Reshaping a Minibinder Against a TrmB C-Terminal Domain

The starting design was a 71-residue minibinder of three helices, modelled against a transcription regulator TrmB C-terminal domain-containing protein from Burkholderiales. All the structures and effects described here were predicted, and none rests on a binding measurement.

Target sequence: MAALAQPDNDTFMWFYEGADAIDRKTVDLIQAAGQRIWIKGPDALISPLLPELQAACERGVQVIIIGFGTGIQDLKRHPDMQVLPHEGDATVSRGATDVMLTMTTDFDGVLISTRVPGLAPSASYARNRSIIYVVQTLLLHEIYLAEMLTSMGDEIEGRFGKGLARLRKKYRPPGMEKHVLEGS

Starting design: MSAVLFNIRQLTDAQLLRARRIVSFVYNYLAAHKDADLSDGEREDLKANAAGILDGIDRVLGEQARRRARQ

Predicted structure:
Amino acid sequence: MAALAQPDNDTFMWFYEGADAIDRKTVDLIQAAGQRIWIKGPDALISPLLPELQAACERGVQVIIIGFGTGIQDLKRHPDMQVLPHEGDATVSRGATDVMLTMTTDFDGVLISTRVPGLAPSASYARNRSIIYVVQTLLLHEIYLAEMLTSMGDEIEGRFGKGLARLRKKYRPPGMEKHVLEGS
Amino acid sequence: MSAVLFNIRQLTDAQLLRARRIVSFVYNYLAAHKDADLSDGEREDLKANAAGILDGIDRVLGEQARRRARQ
């Protein structure tokens, strides 16, 4: 009955421009994390953060990396750090280069940064509960998928094709395959 | 350059459109998915929170367009 209070409708997101501001914000969030860090991105964007992510593991923070690129096997720098290949094989299905980093810390914020070659780097940070919930849920489902593929990958790929090709084809947005292939 | 805490009225049109895409995705996700971890009431609360942000963004974009038309 009563309208839900939306006290942050006008202050729901922070924007960062430029590599230095984005790197500082990313490192500050990792350093401040006390319970968990879930981070998804290309190995090249995660690799510079590994000293801070290792330090977080040493503090007892849960660190889960969902990685893509050919170097994800080199990302594990602590026995308690989990490194999961995106969709089981660390491939990216959506871009000519994978340029996004997505990070949540302690379930109280989400950072999304983008570094497209030739464009100014940008990032958005949100403490909005709807944005946090949905992004955390998407990351959690990627973690579930990675665990299932690790445990039962042969059976899953037998049903849905190598690299889940039958599912990717079934649910591919119109025009996406042509654009991605031409950009790759 | 530096980190800026923004009211949405301080954002550029490009930043507002990017935020709108993110929040639209969030809204549509919540509208399309029943999550076993959310009650119907919790899901409607999160949808309403996202819708309020979209309304705010659209209001600011409209004000900025009207301001440009006066110049």
């Amino acid at each position: 009955m009563a309208a839900l209070a939306q006290p942050d409708n006008d202050t729901f997101m922070w924007f960062y421009e430029g590599a230095d501001a984005i790197d500082r914000k990313t490192v500050d969030l990792i350093q401040a994390a006390g319970q968990r860090i879930w981070i998804k991105g290309p190995d090249a964007l995660i690799s510079p953060l590994l000293p801070e992510l290792q330090a977080a593991c040493e503090r007892g923070v849960q660190v889960i990396i969902i990685g893509f690129g050919t170097g994800i096997q080199d990302l594990k720098r602590h026995p308690d750090m989990q490194v999961l290949p995106h969709e089981g094989d660390a491939t990216v299905s959506r871009g000519a280069t994978d340029v996004m980093l997505t990070m949540t810390t302690d379930f109280d914020g989400v950072l999304i940064s983008t570094r497209v070659p030739g464009l100014a780097p940008s990032a958005s940070y949100a403490r909005n509960r709807s944005i946090i919930y949905v992004v955390q849920t998407l990351l959690l489902h990627e973690i579930y998928l990675a665990e299932m593929l690790t445990s039962m990958g042969d059976e899953i790929e037998g049903r849905f094709g190598k690299g889940l090709a039958r599912l990717r084809k079934k649910y591919r947005p119109p025009g996406m395959e042509k654009h991605v292939l031409e950009g790759s | 350059m530096s980190a800026v805490l923004f009211n949405i009225r301080q954002l550029t049109d490009a930043q507002l459109l990017r935020a709108r895409r993110i929040v639209s995705f969030v809204y549509n996700y919540l509208a399309a998915h029943k999550d076993a971890d959310l009650s119907d009431g919790e899901r409607e609360d999160l949808k309403a929170n996202a819708a309020g942000i979209l309304d705010g963004i659209d209001r600011v974009l409209g004000e900025q367009a009207r301001r440009r038309a006066r110049q």

The binder lay across two patches. Its first helix and the start of its second met the target's stretch from N9 to Y16, notably F12 and F15. Farther along, its second and third helices gathered around the target helix bearing R129, S130, Y133, V134 and L138. Each round mutated the best design so far, the incumbent, and was compared with it. Mutations always refer to the binder.

Round 1 combined N7Y, at a first-helix residue grazing target D10 and T11, with V26Q, at a second-helix valine resting on target S130, I131 and V134. The variant came out far behind in the prediction, with no reliable pose. A long polar glutamine probably suited that snug, largely nonpolar site poorly, although the tyrosine may also have mattered.

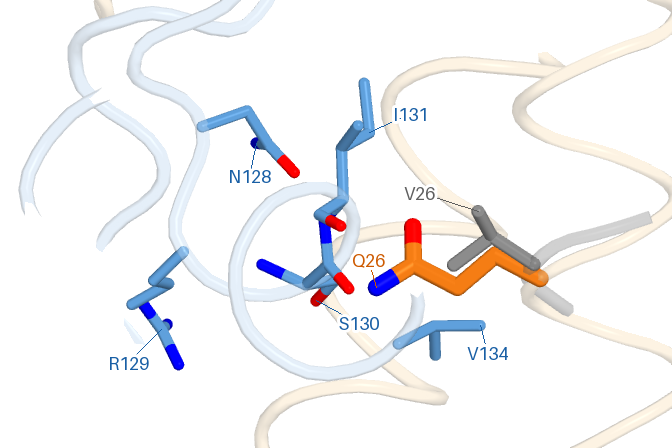
V26Q laid onto the earlier design's pose, with the old side chain gray, the new one orange and target residues including S130, I131 and V134 blue. In every panel, a dashed line is a polar contact in that particular model; the text goes by what most predictions agree on, which may be fewer bonds.

Round 2 paired V26T with Y29M, whose tyrosine lay against target V134 and L138. The prediction came out about level, so the incumbent stayed. T26 kept the valine's contacts, while M29 held only V134. Threonine is nearly the shape of valine, suggesting that fit mattered more at position 26 than strict hydrophobicity.

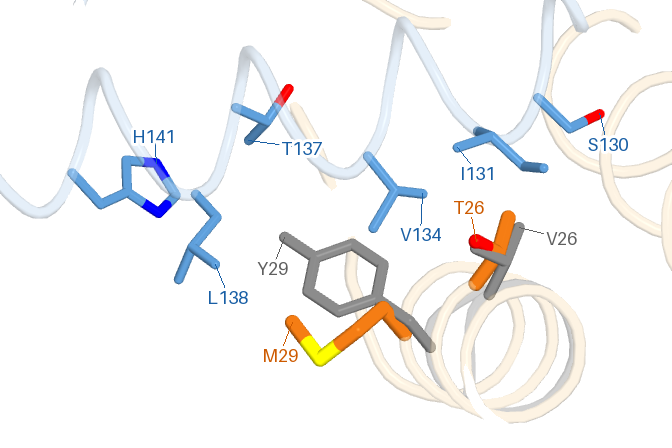
V26T and Y29M beside target S130, I131, V134 and L138.

In round 3, A3E replaced a first-helix alanine touching target Y16. Neither design came out ahead in the prediction, and the alanine stayed. The glutamate only brushed target W14, so the Y16 contact appeared dispensable.

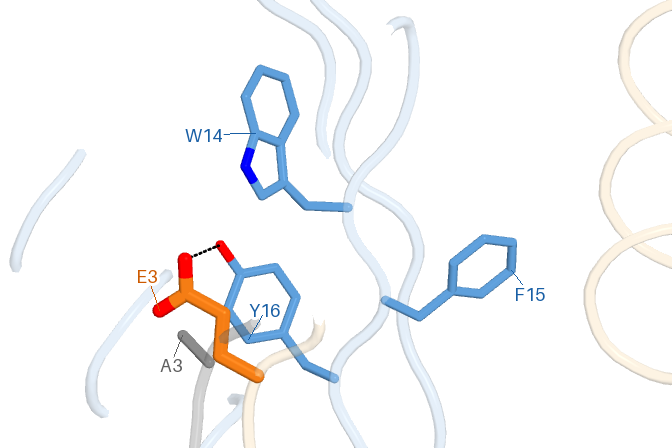
A3E near target W14, F15 and Y16.

Round 4 introduced I8A and L11H. I8, in the first helix, touched target D10 and F12 and shared a backbone hydrogen bond with D10; L11, in the following loop, leaned on target F15. This pair came out far ahead in the prediction and became the incumbent. A8 had no stable contact, H11 stayed against F15, and the binder's A19 now reached that ring too. Less bulk at position 8 may have let the binder settle around F15, but neither mutation was tested alone.

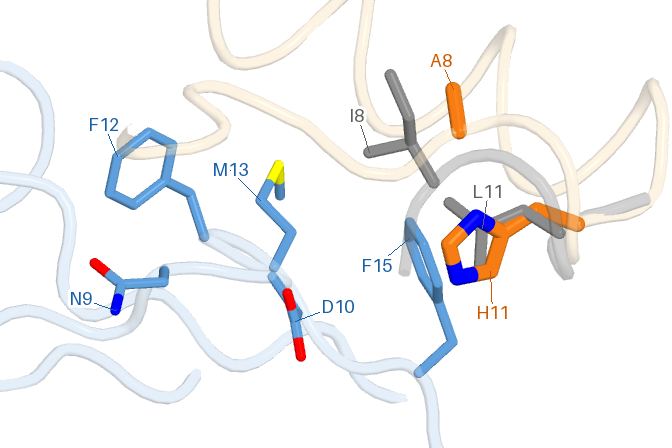
L11H and I8A near target D10, F12 and F15.

Round 5 tried F25A, at a second-helix ring covering target V134 and L138, and D45E, at a third-helix aspartate forming a salt bridge with target R129. The prediction put the variant far behind. E45 kept the bridge, but A25 lost hold of the target and the pose shifted, parting the binder's Y29 from L138 and its N49 from R129. Losing the ring's hydrophobic cover was the likelier cause.

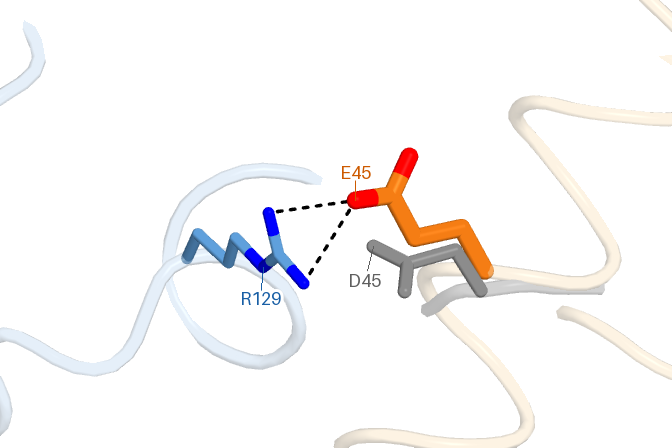
D45E beside target R129.

Round 6 brought together F6Y, I22P and L46F. F6 grazed target F12, and I22, in the second helix, touched target M13. L46, in the third, nestled against target R129, S130 and Y133, with a backbone hydrogen bond to S130. The result fell far behind in the prediction and yielded no dependable pose. Proline may have disrupted the helix, or phenylalanine may have crowded the leucine's site.

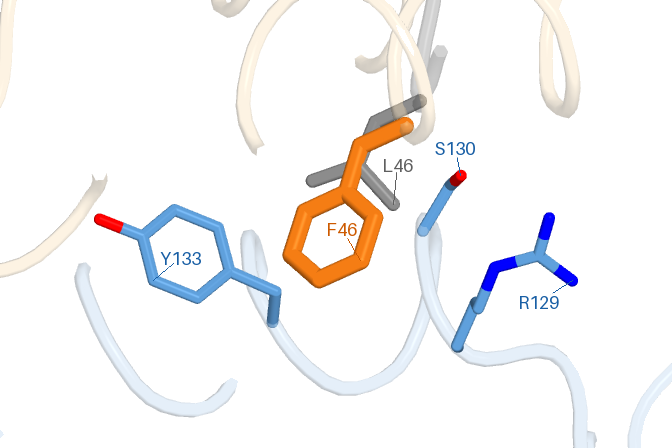
L46F beside target R129, S130 and Y133.

Round 7 made R18Q, A36D and G52D. R18, in the second helix, by then formed a salt bridge with target E17, while A36 in a loop and G52 in the third helix had no lasting target contact. The variant came out ahead in the prediction and took over as incumbent. In a shifted pose, Q18 lay on target F15 and hydrogen-bonded to target S124, and the binder's N7 reached target T11 and F12, though its Q15 lost a hydrogen bond to E17. Both aspartates stayed clear of the target. A shorter, neutral side chain may have suited these strands, but the credit belonged to the set.

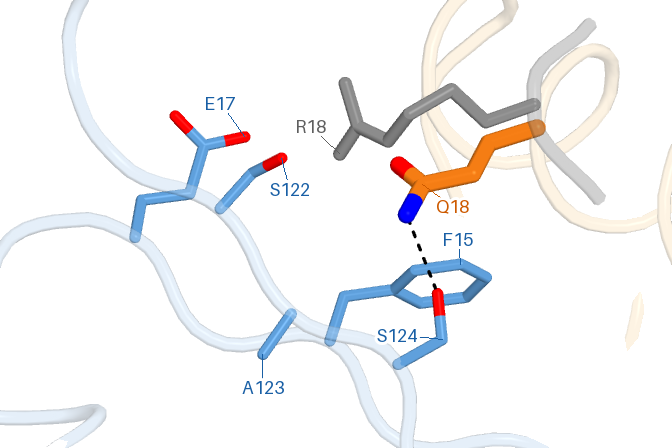
R18Q among target F15, E17, S122 and S124.

Round 8 combined A3E, at a position now off the interface, with V26I, against target S130, I131 and V134, and L38V, at a loop leucine resting on target Y133. Together they came out far behind in the prediction, without a credible pose. A3E had been neutral earlier, so suspicion fell on added bulk at position 26 or lost reach at 38.

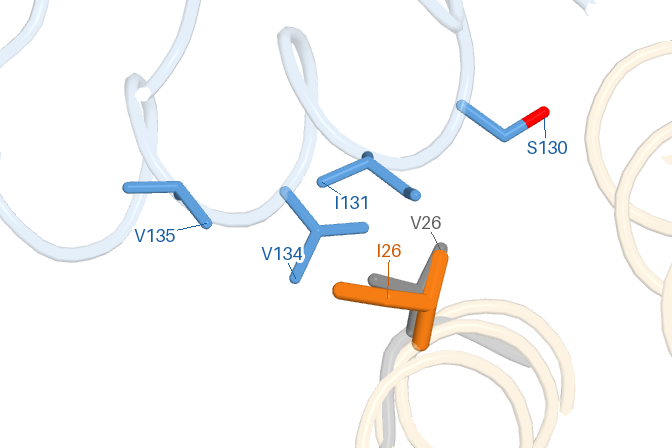
V26I beside target S130, I131 and V134.

Round 9 tested M1L, F6V and A50L. M1 skimmed target L4, F6 no longer had a regular partner, and A50, in the third helix, just met target S130. The prediction left this variant far behind. L1 and V6 made no lasting contact. L50 pressed on S130, while the binder's D45 and N49 lost their hold on target R129, so the leucine may have wedged the helices apart.

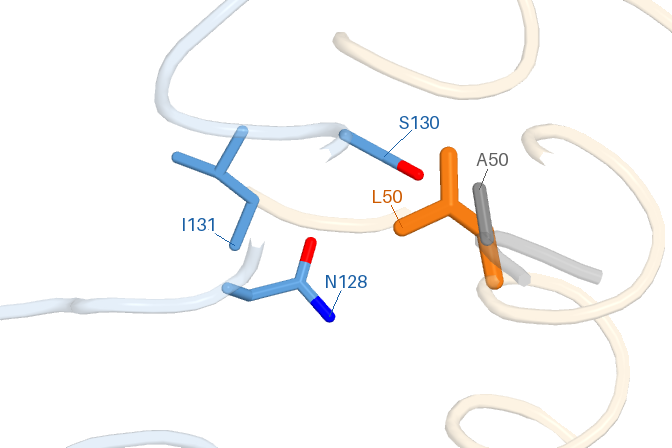
A50L near target N128, S130 and I131.

Round 10 introduced H11Y, Q18E and N49D. H11 and Q18 both touched target F15, with Q18 also hydrogen-bonded to target S124; N49 hydrogen-bonded to target N128 and S130 and lay against R129. This set came out behind in the prediction. Y11 added a hydrogen bond to the backbone of target M13, but E18 lost S124. D49 kept its hydrogen bonds yet left R129, and the binder's D45 lost its salt bridge. Neutral amides, which can donate as well as accept hydrogen bonds, seemed to fit better than acids.

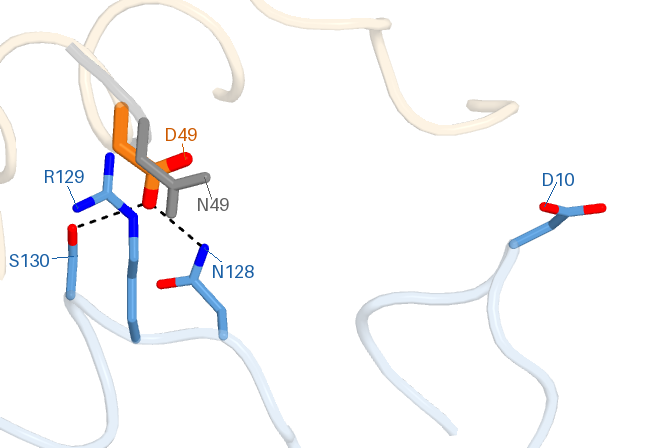
N49D near target N128, R129 and S130.

Round 11 made F6K alone, at a first-helix position with no persistent target contact. The lysine came out ahead in the prediction and was carried forward. It made no stable contact either, so the contacts did not explain the gain. Removing an unused hydrophobic ring may have helped, as may lysine's liking for helices.

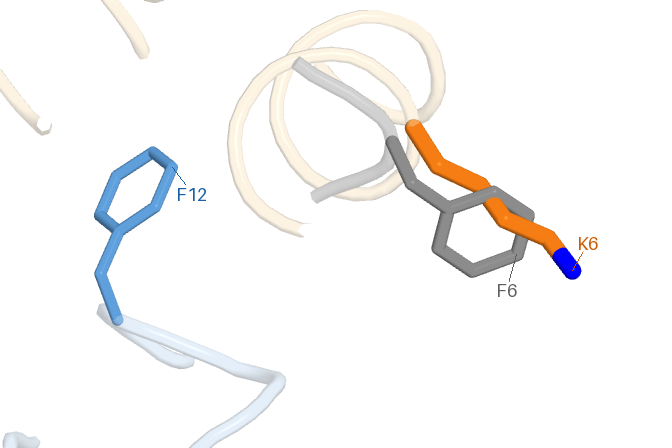
F6K near target F12.

In round 12, A8L and I22F enlarged residues then touching target F12 and M13, respectively. The pair finished far behind in the prediction. F22 reached target I112 and I131, and the binder's N7 and H11 hydrogen-bonded to the M13 backbone, but its V4 and L8 left F12, and N7 lost its bond to the F12 backbone. The extra bulk apparently displaced the first helix.

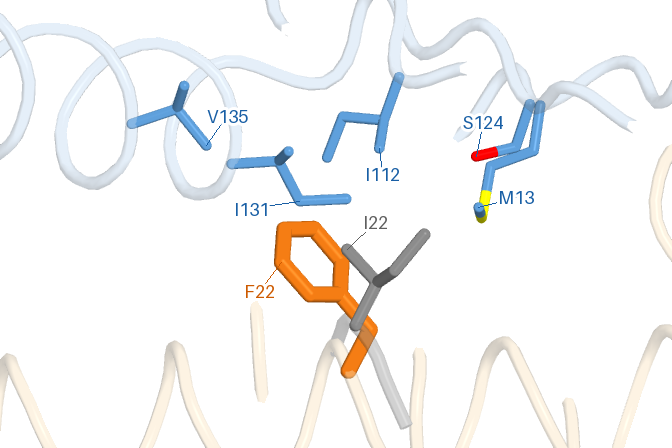
I22F near target M13, I112 and I131.

Round 13 combined L38M and L46V, at two leucines against target Y133, the latter also meeting R129 and S130. The variant came out far behind in the prediction, and no trustworthy pose emerged. Valine is shorter and less at home in a helix, and methionine is more flexible, so either could have loosened this cluster.

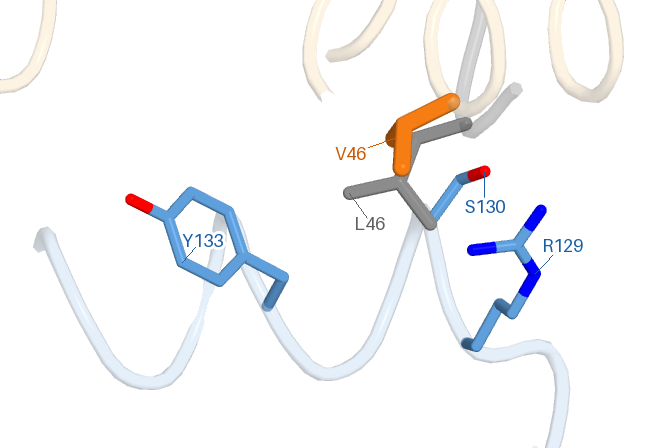
L46V beside target R129, S130 and Y133.

Round 14 tested L16I, at a second-helix residue only brushing target F12. The prediction placed the isoleucine far behind. I16 lost that contact, the binder's N7 lost its hydrogen bond to F12, its A8 left F12, and its A19 left target M13. Branching nearer the backbone may have disturbed the packing that positioned these neighbours.

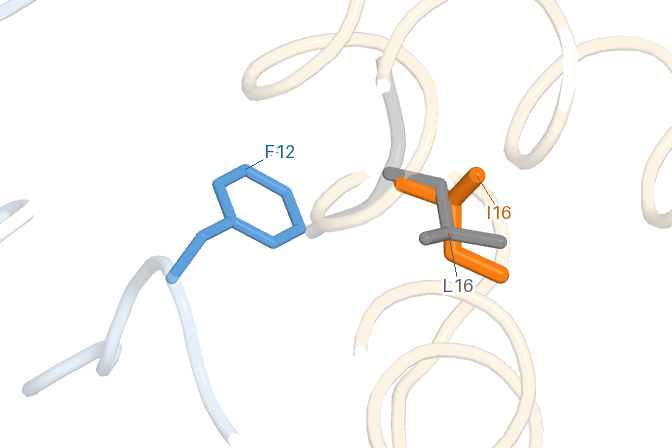
L16I near target F12.

Round 15 joined F25M, over target V134 and L138, to I53L and I57M, both third-helix residues on target F12. These came out far behind in the prediction. L53 and M57 kept F12, and L53 added target N128, but M25 held nothing steadily. The binder's N7 also lost its bond to F12, and its I22 left target M13. As in round 5, the missing ring was a plausible cause.

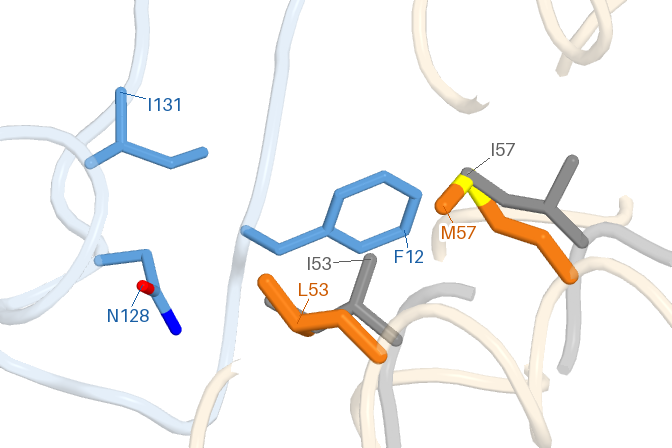
I53L and I57M near target F12, N128 and I131.

Round 16 made Q15M alone, at a second-helix glutamine lying on target F15. In the prediction it came out far behind, with no convincing pose. The similar-sized methionine could not stand in, perhaps because the amide was needed, though the contacts did not show why.

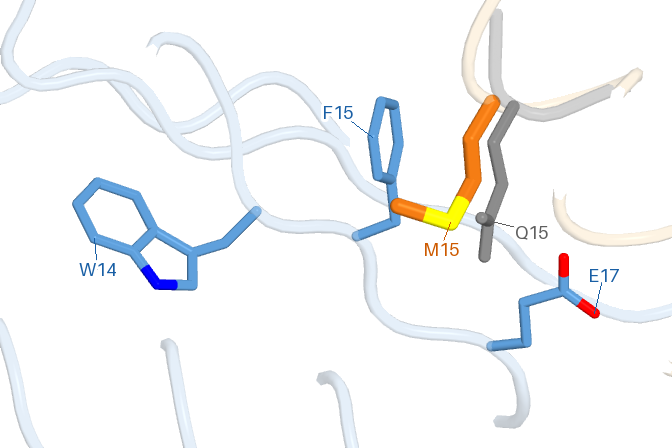
Q15M laid onto the earlier design's pose, near target W14, F15 and E17.

Round 17 paired Q18F, at the hydrogen-bond partner of target S124, with L46T, against target R129, S130 and Y133. The variant landed far behind in the prediction and lacked a reliable pose. Phenylalanine could not supply the hydrogen bond, and threonine offered less nonpolar surface. Every replacement of L46 had now accompanied a lost pose, though always alongside other mutations.

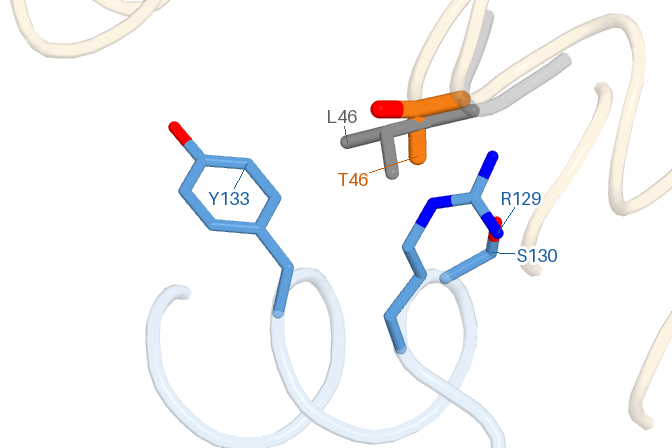
L46T beside target R129, S130 and Y133.

Round 18 tried D36S, at a loop residue grazing target Y133, and R67E, away from the interface in the third helix. The two designs came out roughly even in the prediction, and the incumbent stood. Neither new residue held the target, consistent with tolerant peripheral positions.

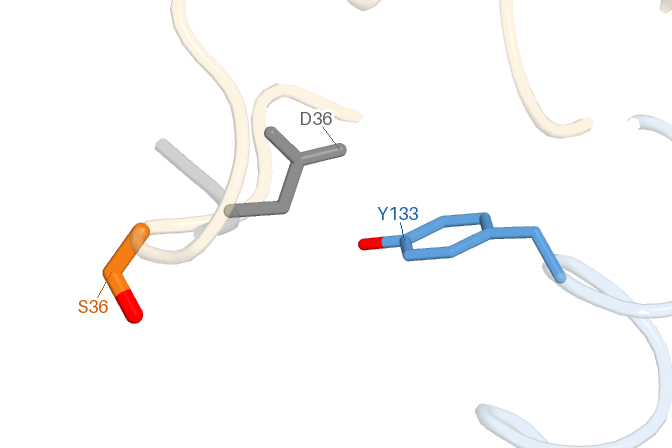
D36S near target Y133.

The best design was therefore that of round 11, carrying F6K, I8A, L11H, R18Q, A36D and G52D. It came out far ahead of the start in the prediction, with a confidently modelled interface.

Final design: MSAVLKNARQHTDAQLLQARRIVSFVYNYLAAHKDDDLSDGEREDLKANAADILDGIDRVLGEQARRRARQ

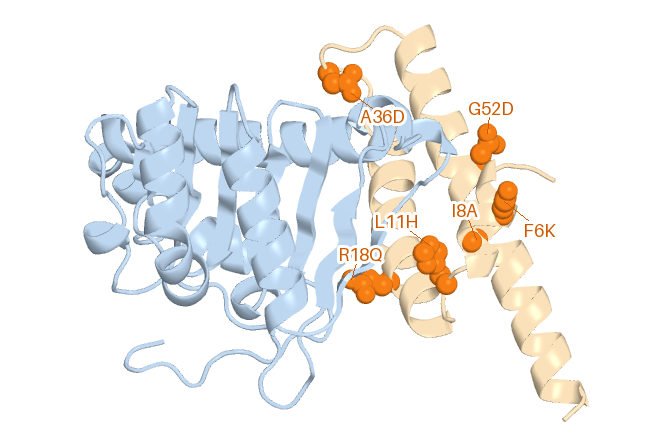
The final complex, with the target pale blue, the binder pale orange and the side chains that differ from the start as orange spheres.

Against the target helix, the predictions favor close-fitting hydrophobic side chains: a ring at binder position 25 over target V134 and L138, valine or threonine at 26, and leucines at 38 and 46 against target Y133, with L30 alongside. Beside them, they favor an acid at 45 for target R129, asparagine at 49 for target N128 and S130, and a small residue at 50.

Around target F12 and F15, they favor alanine at binder position 8, histidine at 11, glutamines at 15 and 18 and leucine at 16, with N7 bonded to the F12 backbone and I53 and I57 against its ring. Lysine is preferred to phenylalanine at the non-contacting position 6. The changes to avoid are Q15M and L16I and, less certainly because they came in combinations, extra bulk at 8, 22, 26 or 50, acids at 18 and 49, and any replacement of F25 or L46.